# Reading an antibody interface on a bacterial transcriptional regulator

Picture an aspartate on a helix, a negative charge surrounded by leucines, methionines and valines. It is the most distinctive residue of our site, on a transcriptional regulator from Oceanospirillaceae. Our binder was an antibody Fv, and a script chose its swaps, testing each candidate against the baseline, the best design up to then. Every structure and binding effect you will meet here was computed, not measured.

The target, possibly one domain of the protein: MRFQEQVGQEIVKHRKAKVGHQNAMQALTGMKTQQYNRLENGADVRLSTLFRVTDALELEMALVPRERMLLVDMVLNASESELKEYKQFMLQQLQSEKSSADSSPETGIDALMKDLSDD

The starting antibody: VH: QVQLVQSGGEVKKPGASVKVSCKASGYTYDEFLLSWVRQAPGQGLEWMGWILYSFGFRNYEQKFQGRVTMTTDTSTGTAYMELRSLTSDDTAVYYCARNLGGGGPRDNDYDMEVWGQGTTVTVSS VL: DIQLTQSPDSLAVSLGERATINCKSSQSVYNSIYGKIMLAWYQQKPGQPPKLLIYWASTRASGVPDRFSGSGSGTDFTLTISSLQAEDVAVYYCQQTAQYKFTFGGGTKVDIK

Structure prediction before any mutation:
């Protein structure tokens, strides 16, 4: 798999959504426009250069096990209404587990999930 | 080789419900999408929804929202699709399909796309 | 939602001749996380479930003969059968998985002329 091209294309997507024009990236990153454009086209760059760009775009990098990528891709491509359905499903799953252990005092995760469901 | 074996054909009256089963051989902890697809006589393929087999999260086509329920029983390796409030328009062959689209986000699973044999549901008065 | 429009609805081709089927999507089916075009082609013969032919727009599934090829980019996609054989008489469907609400094209019936 060629991460460089995929990373470049993801950067384009997020740059367009956040700032629109490539020119804005020079001010945010300190990179020359030609240097920045090579990154978007899949050029090999230092990790420090990549992190400078992702930080400017308010992106986080994670190493995801391949077996989890289905769920990650599904969440990243979900609409707002689909994300609400996912959240509701997760809350239902936690409530089901809580019922089966209902003598347990309410603790951190349970309290957090109740706060989310009241939103 | 993974196989999907579906329950037998059914004849139903309008207003009834039908529950079709889909049993998978080779159950694993791996997560996959199990889709349900139907085909009315002489018509094209219609995606009804999917269920994340192990996690149980579901996504239904809007047309079926409120009438369909997809579930899994991972202890037996069986998935179910229930369609309620049947009309004659629901007469179709119903398929279950694992990893529909072949080379989805979990690439290298394209050889693992598997279809059930189909279950004919006839809705008549 | 992504709509897929196939053309033609039916096609008659002489044995050994080229058959060409088109699929047009209402929006991009490209997934930049995977770097893949999430478009598949299926063959369905009467009384059988659909059979996957092509995925990622142009990758042949295992066991699919070389005469089947997929191409296209953006929103315009093509399935080509380079030399039609009698066993290729079927209905062909395109399908997208770029959004997690999957959709099929309306189908194209291929017959021998």
């Amino acid at each position: 798999m060629r991460f460089q091209e995929q990373v470049g294309q993801e950067i384009v997507k997020h740059r367009k959504a956040k700032v629109g024009h490539q020119n804005a990236m020079q001010a945010l990153t300190g990179m020359k426009t030609q240097q920045y454009n090579r990154l978007e086209n899949g050029a090999d760059v230092r990790l420090s250069t990549l992190f400078r760009v992702t930080d400017a775009l308010e992106l986080e990098m994670a190493l995801v096990p391949r077996e989890r990528m289905l769920l990650v891709d599904m969440v990243l491509n979900a609409s707002e209404s689909e994300l609400k359905e996912y959240k509701q499903f997760m809350l239902q799953q936690l409530q089901s587990e809580k019922s089966s252990a209902d003598s347990s005092p309410e603790t951190g995760i349970d309290a957090l999930m109740k706060d989310l469901s009241d939103d | 080789q993974v196989q999907l074996v579906q329950s037998g054909g059914e004849v139903k009256k309008p207003g009834a419900s039908v529950k079709v089963s889909c049993k998978a051989s080779g159950y694993t902890y791996d997560e996959f999408l199990l889709s349900w697809v139907r085909q009315a006589p002489g018509q094209g393929l219609e995606w009804m929804g999917w269920i994340l087999y192990s996690f149980g999260f579901r996504n239904y086509e809007q047309k079926f929202q409120g009438r369909v329920t997809m579930t899994t029983d991972t202890s037996t390796g069986t998935a179910y699709m229930e369609l309620r409030s049947l009309t004659s328009d629901d007469t179709a062959v119903y398929y279950c399909a694992r990893n529909l689209g072949g080379g989805g986000p979990r690439d290298n699973d394209y050889d693992m796309e598997v279809w059930g044999q189909g279950t004919t549901v006839t809705v008549s008065s | 939602d992504i709509q897929l429009t196939q053309s033609p609805d039916s096609l008659a081709v002489s044995l050994g001749e080229r058959a060409t089927i088109n699929c047009k999507s209402s929006q991009s089916v490209y997934n930049s996380i995977y770097g893949k075009i999430m478009l598949a082609w299926y063959q369905q013969k009467p009384g059988q479930p659909p059979k996957l032919l092509i995925y990622w727009a142009s990758t042949r599934a295992s066991g699919v003969p070389d005469r089947f090829s997929g191409s296209g980019s953006g929103t315009d996609f093509t399935l080509t059968i380079s030399s039609l054989q009698a066993e290729d008489v079927a209905v062909y469907y395109c399908q997208q998985t770029a959004q997690y609400k999957f959709t099929f094209g309306g189908g194209t019936k291929v017959d021998i002329k």

Numbering runs sequentially along each chain, without an antibody scheme. Antibody residues are labelled heavy-chain or light-chain, and their contact partners all belong to the target. Our aspartate is D73. At the start, the light chain hydrogen-bonded to it and to Q6, Q9 and E10, while the heavy chain covered the hydrophobic L70, L71, M74, Y86 and F89.

## 1. Light-chain S32K and Y100D

We began with light-chain S32, which hydrogen-bonded to E10, and light-chain Y100, which bonded to D73 and lay against L70 and M74. With S32K and Y100D together, predicted affinity fell sharply.

The antibody could not be placed reliably. Trading a ring for a carboxylate near D73 plausibly added repulsion and removed hydrophobic cover, though the lysine may share the blame.

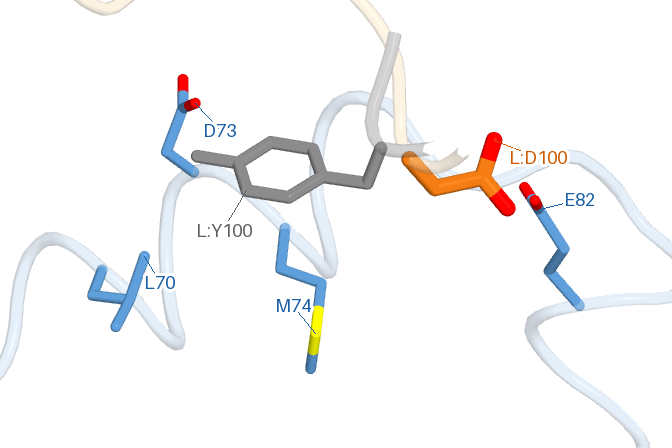
Light-chain Y100D laid onto the earlier pose near L70, D73, M74 and E82, with the old side chain gray, the new one orange and target residues blue. In every panel, a dashed line is a polar contact in that particular model; some don't hold up in repeat predictions, and the text doesn't count them.

## 2. Heavy-chain L52I and F57L

Now to CDR-H2, where heavy-chain L52 touched L70, L71 and M74, and heavy-chain F57 touched M74, E85, Y86 and F89. The swaps L52I and F57L made the modelled interaction weaker.

No dependable pose emerged. Both replacements were still hydrophobic, so shape may have mattered: isoleucine branches earlier, and leucine lacks a flat ring.

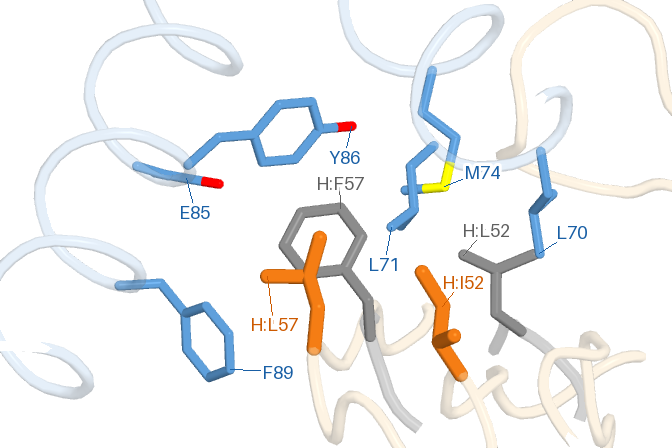
Heavy-chain L52I and F57L with L70, L71, M74, E85, Y86 and F89.

## 3. Light-chain I33F

Light-chain I33, in CDR-L1, rested against L76. On its own, I33F underperformed in silico.

Its placement was too uncertain to yield contacts. Perhaps the larger ring was hard to accommodate in this version of the interface.

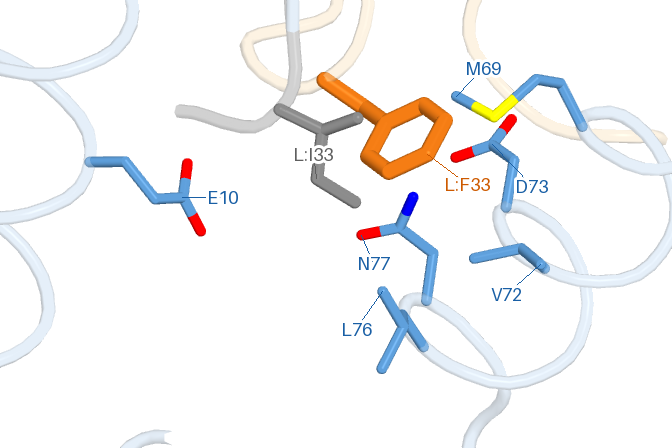
Light-chain I33F with E10, M69, V72, D73, L76 and N77.

## 4. Light-chain Y30F

Light-chain Y30 hydrogen-bonded to Q9, and Y30F removed just its hydroxyl. The result was a predicted loss.

The phenylalanine only grazed Q9, and heavy-chain P105 lost touch with L70. The hydroxyl had probably helped hold this polar edge in place.

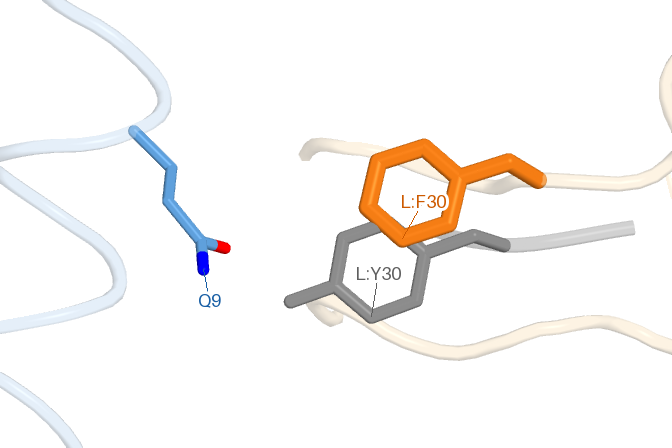
Light-chain Y30F beside Q9.

## 5. Heavy-chain G56V and light-chain S32N

Heavy-chain G56 just brushed F89, while light-chain S32 had its bond to E10. Combining G56V with S32N was predicted to destabilize the complex.

The docking was ambiguous. Valine restricts a backbone that glycine leaves flexible, and asparagine changes hydrogen-bond geometry, so either could have been responsible.

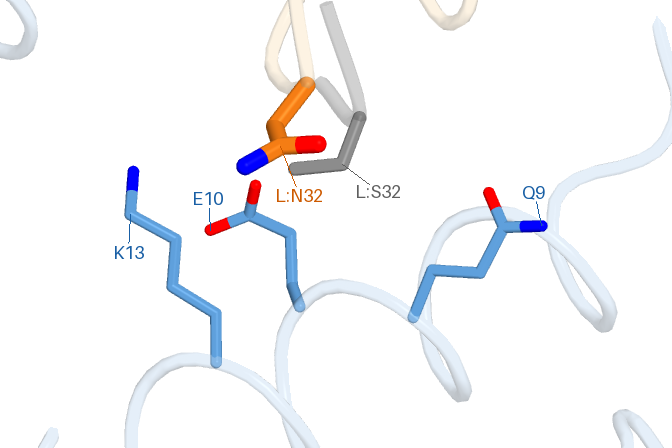
Light-chain S32N laid onto the earlier pose near Q9, E10 and K13.

## 6. Heavy-chain E31F and G56Y

This candidate put rings at two peripheral positions through heavy-chain E31F and G56Y. The glutamate had no consistent partner, and the glycine only skimmed F89. A large predicted loss followed.

Without a trustworthy pose, contacts cannot explain it. Both replacements tried for this glycine added bulk, but neither came alone.

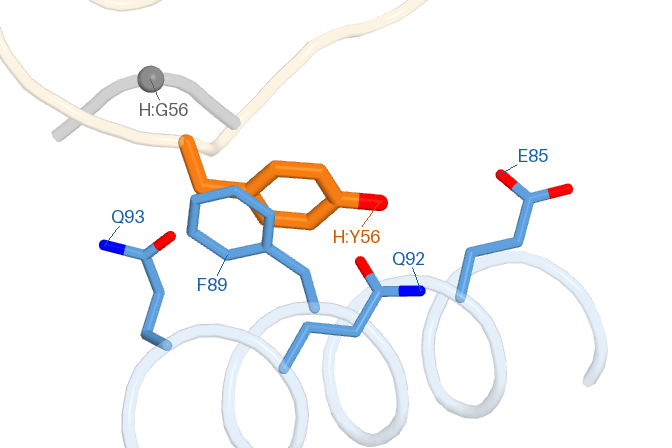
Heavy-chain G56Y laid onto the earlier pose near E85, F89, Q92 and Q93.

## 7. Light-chain S32R

Here light-chain S32R stood alone, replacing the serine bonded to E10 with a positive side chain. Predicted affinity fell.

No clear binding geometry supported a salt bridge. Lysine, asparagine and arginine are all larger than serine, so this position may suit a small hydrogen-bonding residue, although only arginine was isolated.

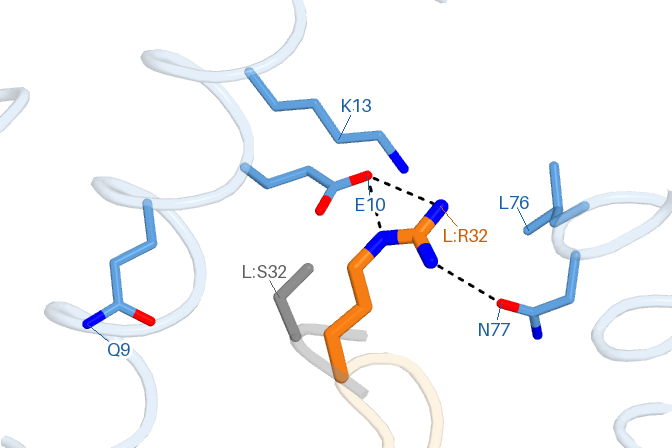
Light-chain S32R with Q9, E10, K13, L76 and N77.

## 8. Heavy-chain L33S

Heavy-chain L33, in CDR-H1, met L70, leucine against leucine. After L33S, the modelled interaction got much weaker.

The complex had no well-defined arrangement. A small polar serine probably left that hydrophobic surface poorly covered.

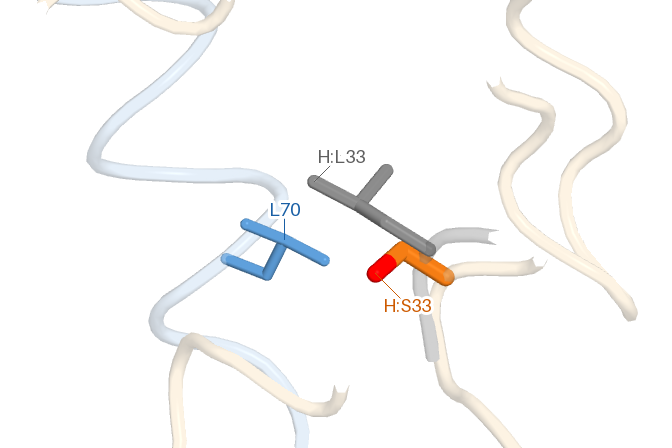
Heavy-chain L33S beside L70.

## 9. Heavy-chain L33K and W50Y

The same leucine over L70 changed again in heavy-chain L33K, joined by W50Y at the tryptophan that covered M74. This pair underperformed badly in silico.

Again the pose was unresolved. Like serine, lysine brought polarity to a greasy contact, a likely cost, but the smaller ring over M74 may have contributed too.

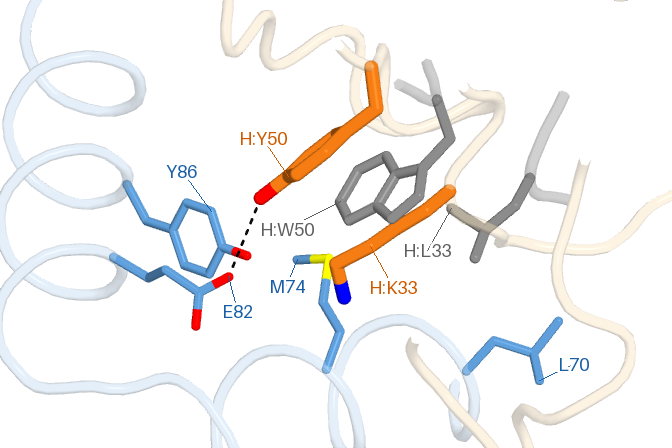
Heavy-chain L33K and W50Y with L70, M74, E82 and Y86.

## 10. Heavy-chain D107P

Heavy-chain D107, in CDR-H3, made no lasting contact with the target. The swap D107P was predicted to destabilize the complex.

There was no credible pose to explain why. Proline constrains the backbone and might have reshaped the loop carrying heavy-chain P105, which had touched L70.

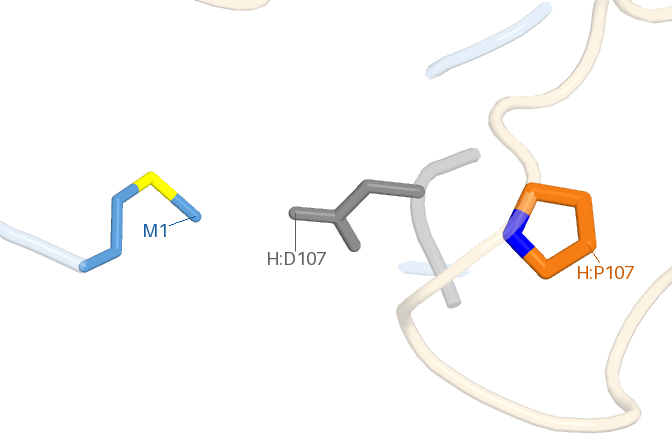
Heavy-chain D107P laid onto the earlier pose, with the target's M1.

## 11. Light-chain N31Y

Light-chain N31 hydrogen-bonded to D73, and N31Y put a longer, aromatic side chain there. Predicted affinity rose, and this candidate became the baseline.

The tyrosine bonded to both D73 and N77 and also leaned against D73. It probably helped by adding contact surface while still satisfying the aspartate. The heavy chain adjusted too: its L33 reached M74, its F55 exchanged F89 for L71, its F57 exchanged E85 for M90, and its P105 left L70.

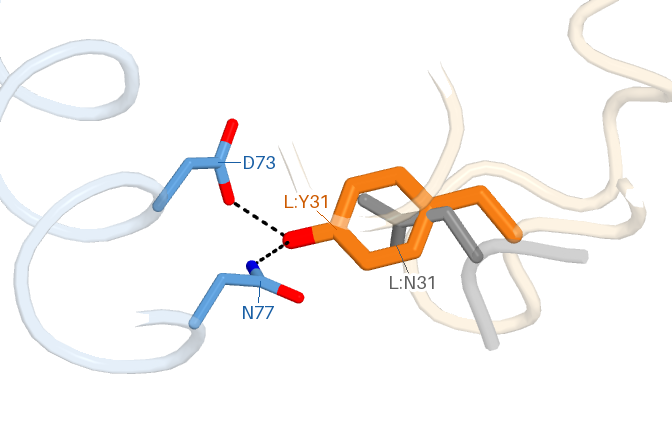
Light-chain N31Y with D73 and N77.

## 12. Light-chain G35F and Y100R

In the baseline carrying N31Y, light-chain G35 lightly touched Q6, and light-chain Y100 bonded to D73 and lay against N77. With G35F and Y100R added, the modelled interaction got weaker.

The antibody settled differently. The phenylalanine met Q6, while the arginine bonded to the M74 backbone, touched A78 and formed a salt bridge with E82. Meanwhile light-chain Y30 lost Q9, and heavy-chain F57 moved from M90 to A78 and E82. Replacing a loop glycine may have cost more than the new contacts repaid, but the swaps were not separated.

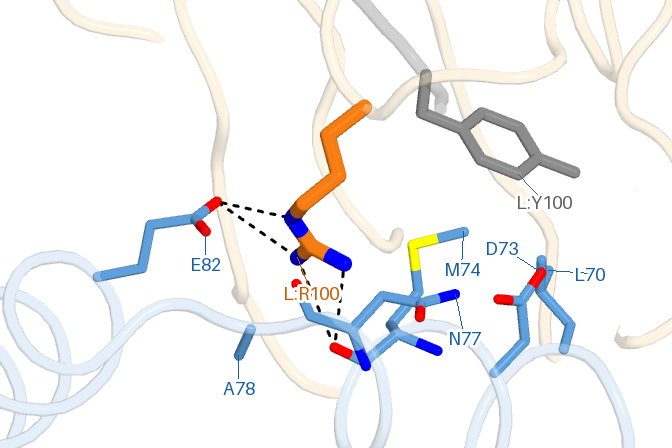
Light-chain Y100R with L70, D73, M74, N77, A78 and E82.

## 13. Heavy-chain E31K

Heavy-chain E31 now made glancing contact with L70, and E31K reversed its charge. Predicted affinity dropped steeply.

No convincing pose remained, and so slight a contact does not explain the loss. Both candidates that changed this residue removed its negative charge, which may have complemented the target's nearby arginines.

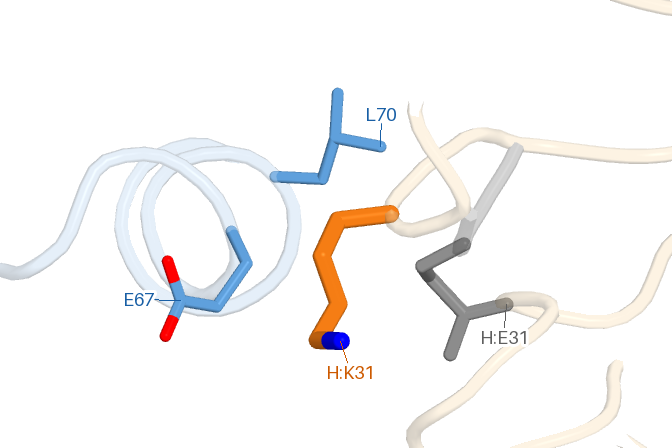
Heavy-chain E31K with E67 and L70.

## 14. Light-chain I33F and Y100R

Two familiar light-chain swaps, I33F and Y100R, came together on the N31Y baseline. There the isoleucine touched M1 and E10, and the tyrosine at position 100 engaged D73 and N77. The pair outperformed the baseline in silico and was carried forward.

The antibody repositioned. The phenylalanine nestled against E10, M69, V72, D73 and L76, with backbone hydrogen bonds involving Q6 and E10. The arginine bonded to the backbone of D73 and M74 and formed a salt bridge with E82. Heavy-chain E31 gained a salt bridge with R68, and heavy-chain Y29 bonded to the E67 backbone, although light-chain Y30 lost its bond to Q9 and heavy-chain F57 left M90.

Notice that each swap had appeared in a losing candidate. The ring may have fitted only with N31Y or the arginine present, so neither new swap can take sole credit.

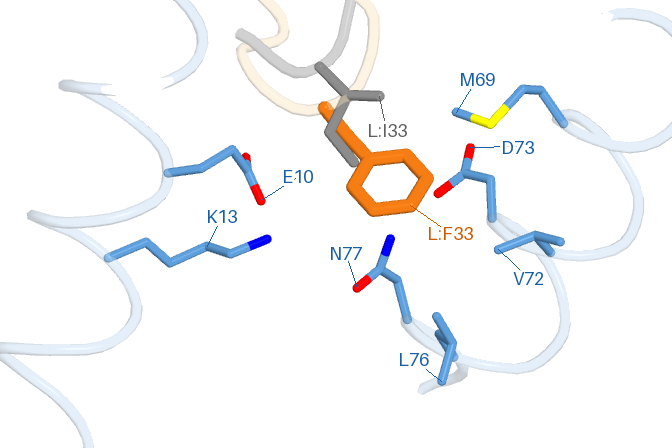
Light-chain I33F with E10, K13, M69, V72, D73, L76 and N77.

## 15. Light-chain R100E

Light-chain R100E reversed the charge of the arginine that paired with E82 and bonded to the D73 and M74 backbone. It was predicted to destabilize the complex severely, so the arginine stayed.

No reliable pose was found. Glutamate cannot donate those hydrogen bonds and would likely repel E82 and D73, echoing the aspartate in candidate 1.

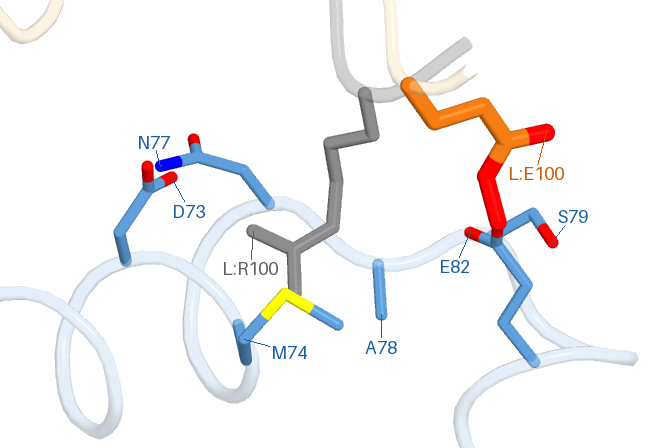
Light-chain R100E with D73, M74, N77, A78, S79 and E82.

## What this target wants from a binder

The best design was candidate 14, carrying light-chain N31Y, I33F and Y100R with the heavy chain unchanged. It showed a large predicted gain over the start, with moderate confidence in its modelled interface.

Its sequence: VH: QVQLVQSGGEVKKPGASVKVSCKASGYTYDEFLLSWVRQAPGQGLEWMGWILYSFGFRNYEQKFQGRVTMTTDTSTGTAYMELRSLTSDDTAVYYCARNLGGGGPRDNDYDMEVWGQGTTVTVSS VL: DIQLTQSPDSLAVSLGERATINCKSSQSVYYSFYGKIMLAWYQQKPGQPPKLLIYWASTRASGVPDRFSGSGSGTDFTLTISSLQAEDVAVYYCQQTAQRKFTFGGGTKVDIK

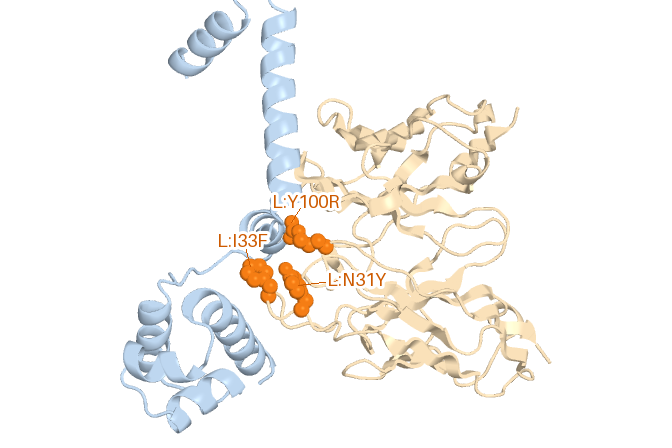
The whole final complex, with the target pale blue, the binder pale orange and side chains that differ from the start as orange spheres.

So return to D73. The predictions favored meeting it with tyrosines, at light-chain 31 and 34, the former also reaching N77. They favored phenylalanine at light-chain 33 against M69, V72 and L76, and arginine at light-chain 100 toward E82, but only as a pair on the N31Y background. At the polar edge, they favored keeping light-chain S32 for E10 and Y30 beside Q9.

On the heavy chain, the predictions favored retaining hydrophobic cover: its L33, W50 and L52 over the L70 and M74 patch, its F55 on L71, and its F57 against V75, A78, L83 and Y86. They also favored keeping heavy-chain E31 acidic, opposite R68.

They argued against acids at light-chain 100, polar side chains at heavy-chain 33, lysine at heavy-chain 31 and proline at heavy-chain 107. More tentatively, since those swaps never came alone, they discouraged bulky replacements for the loop glycines.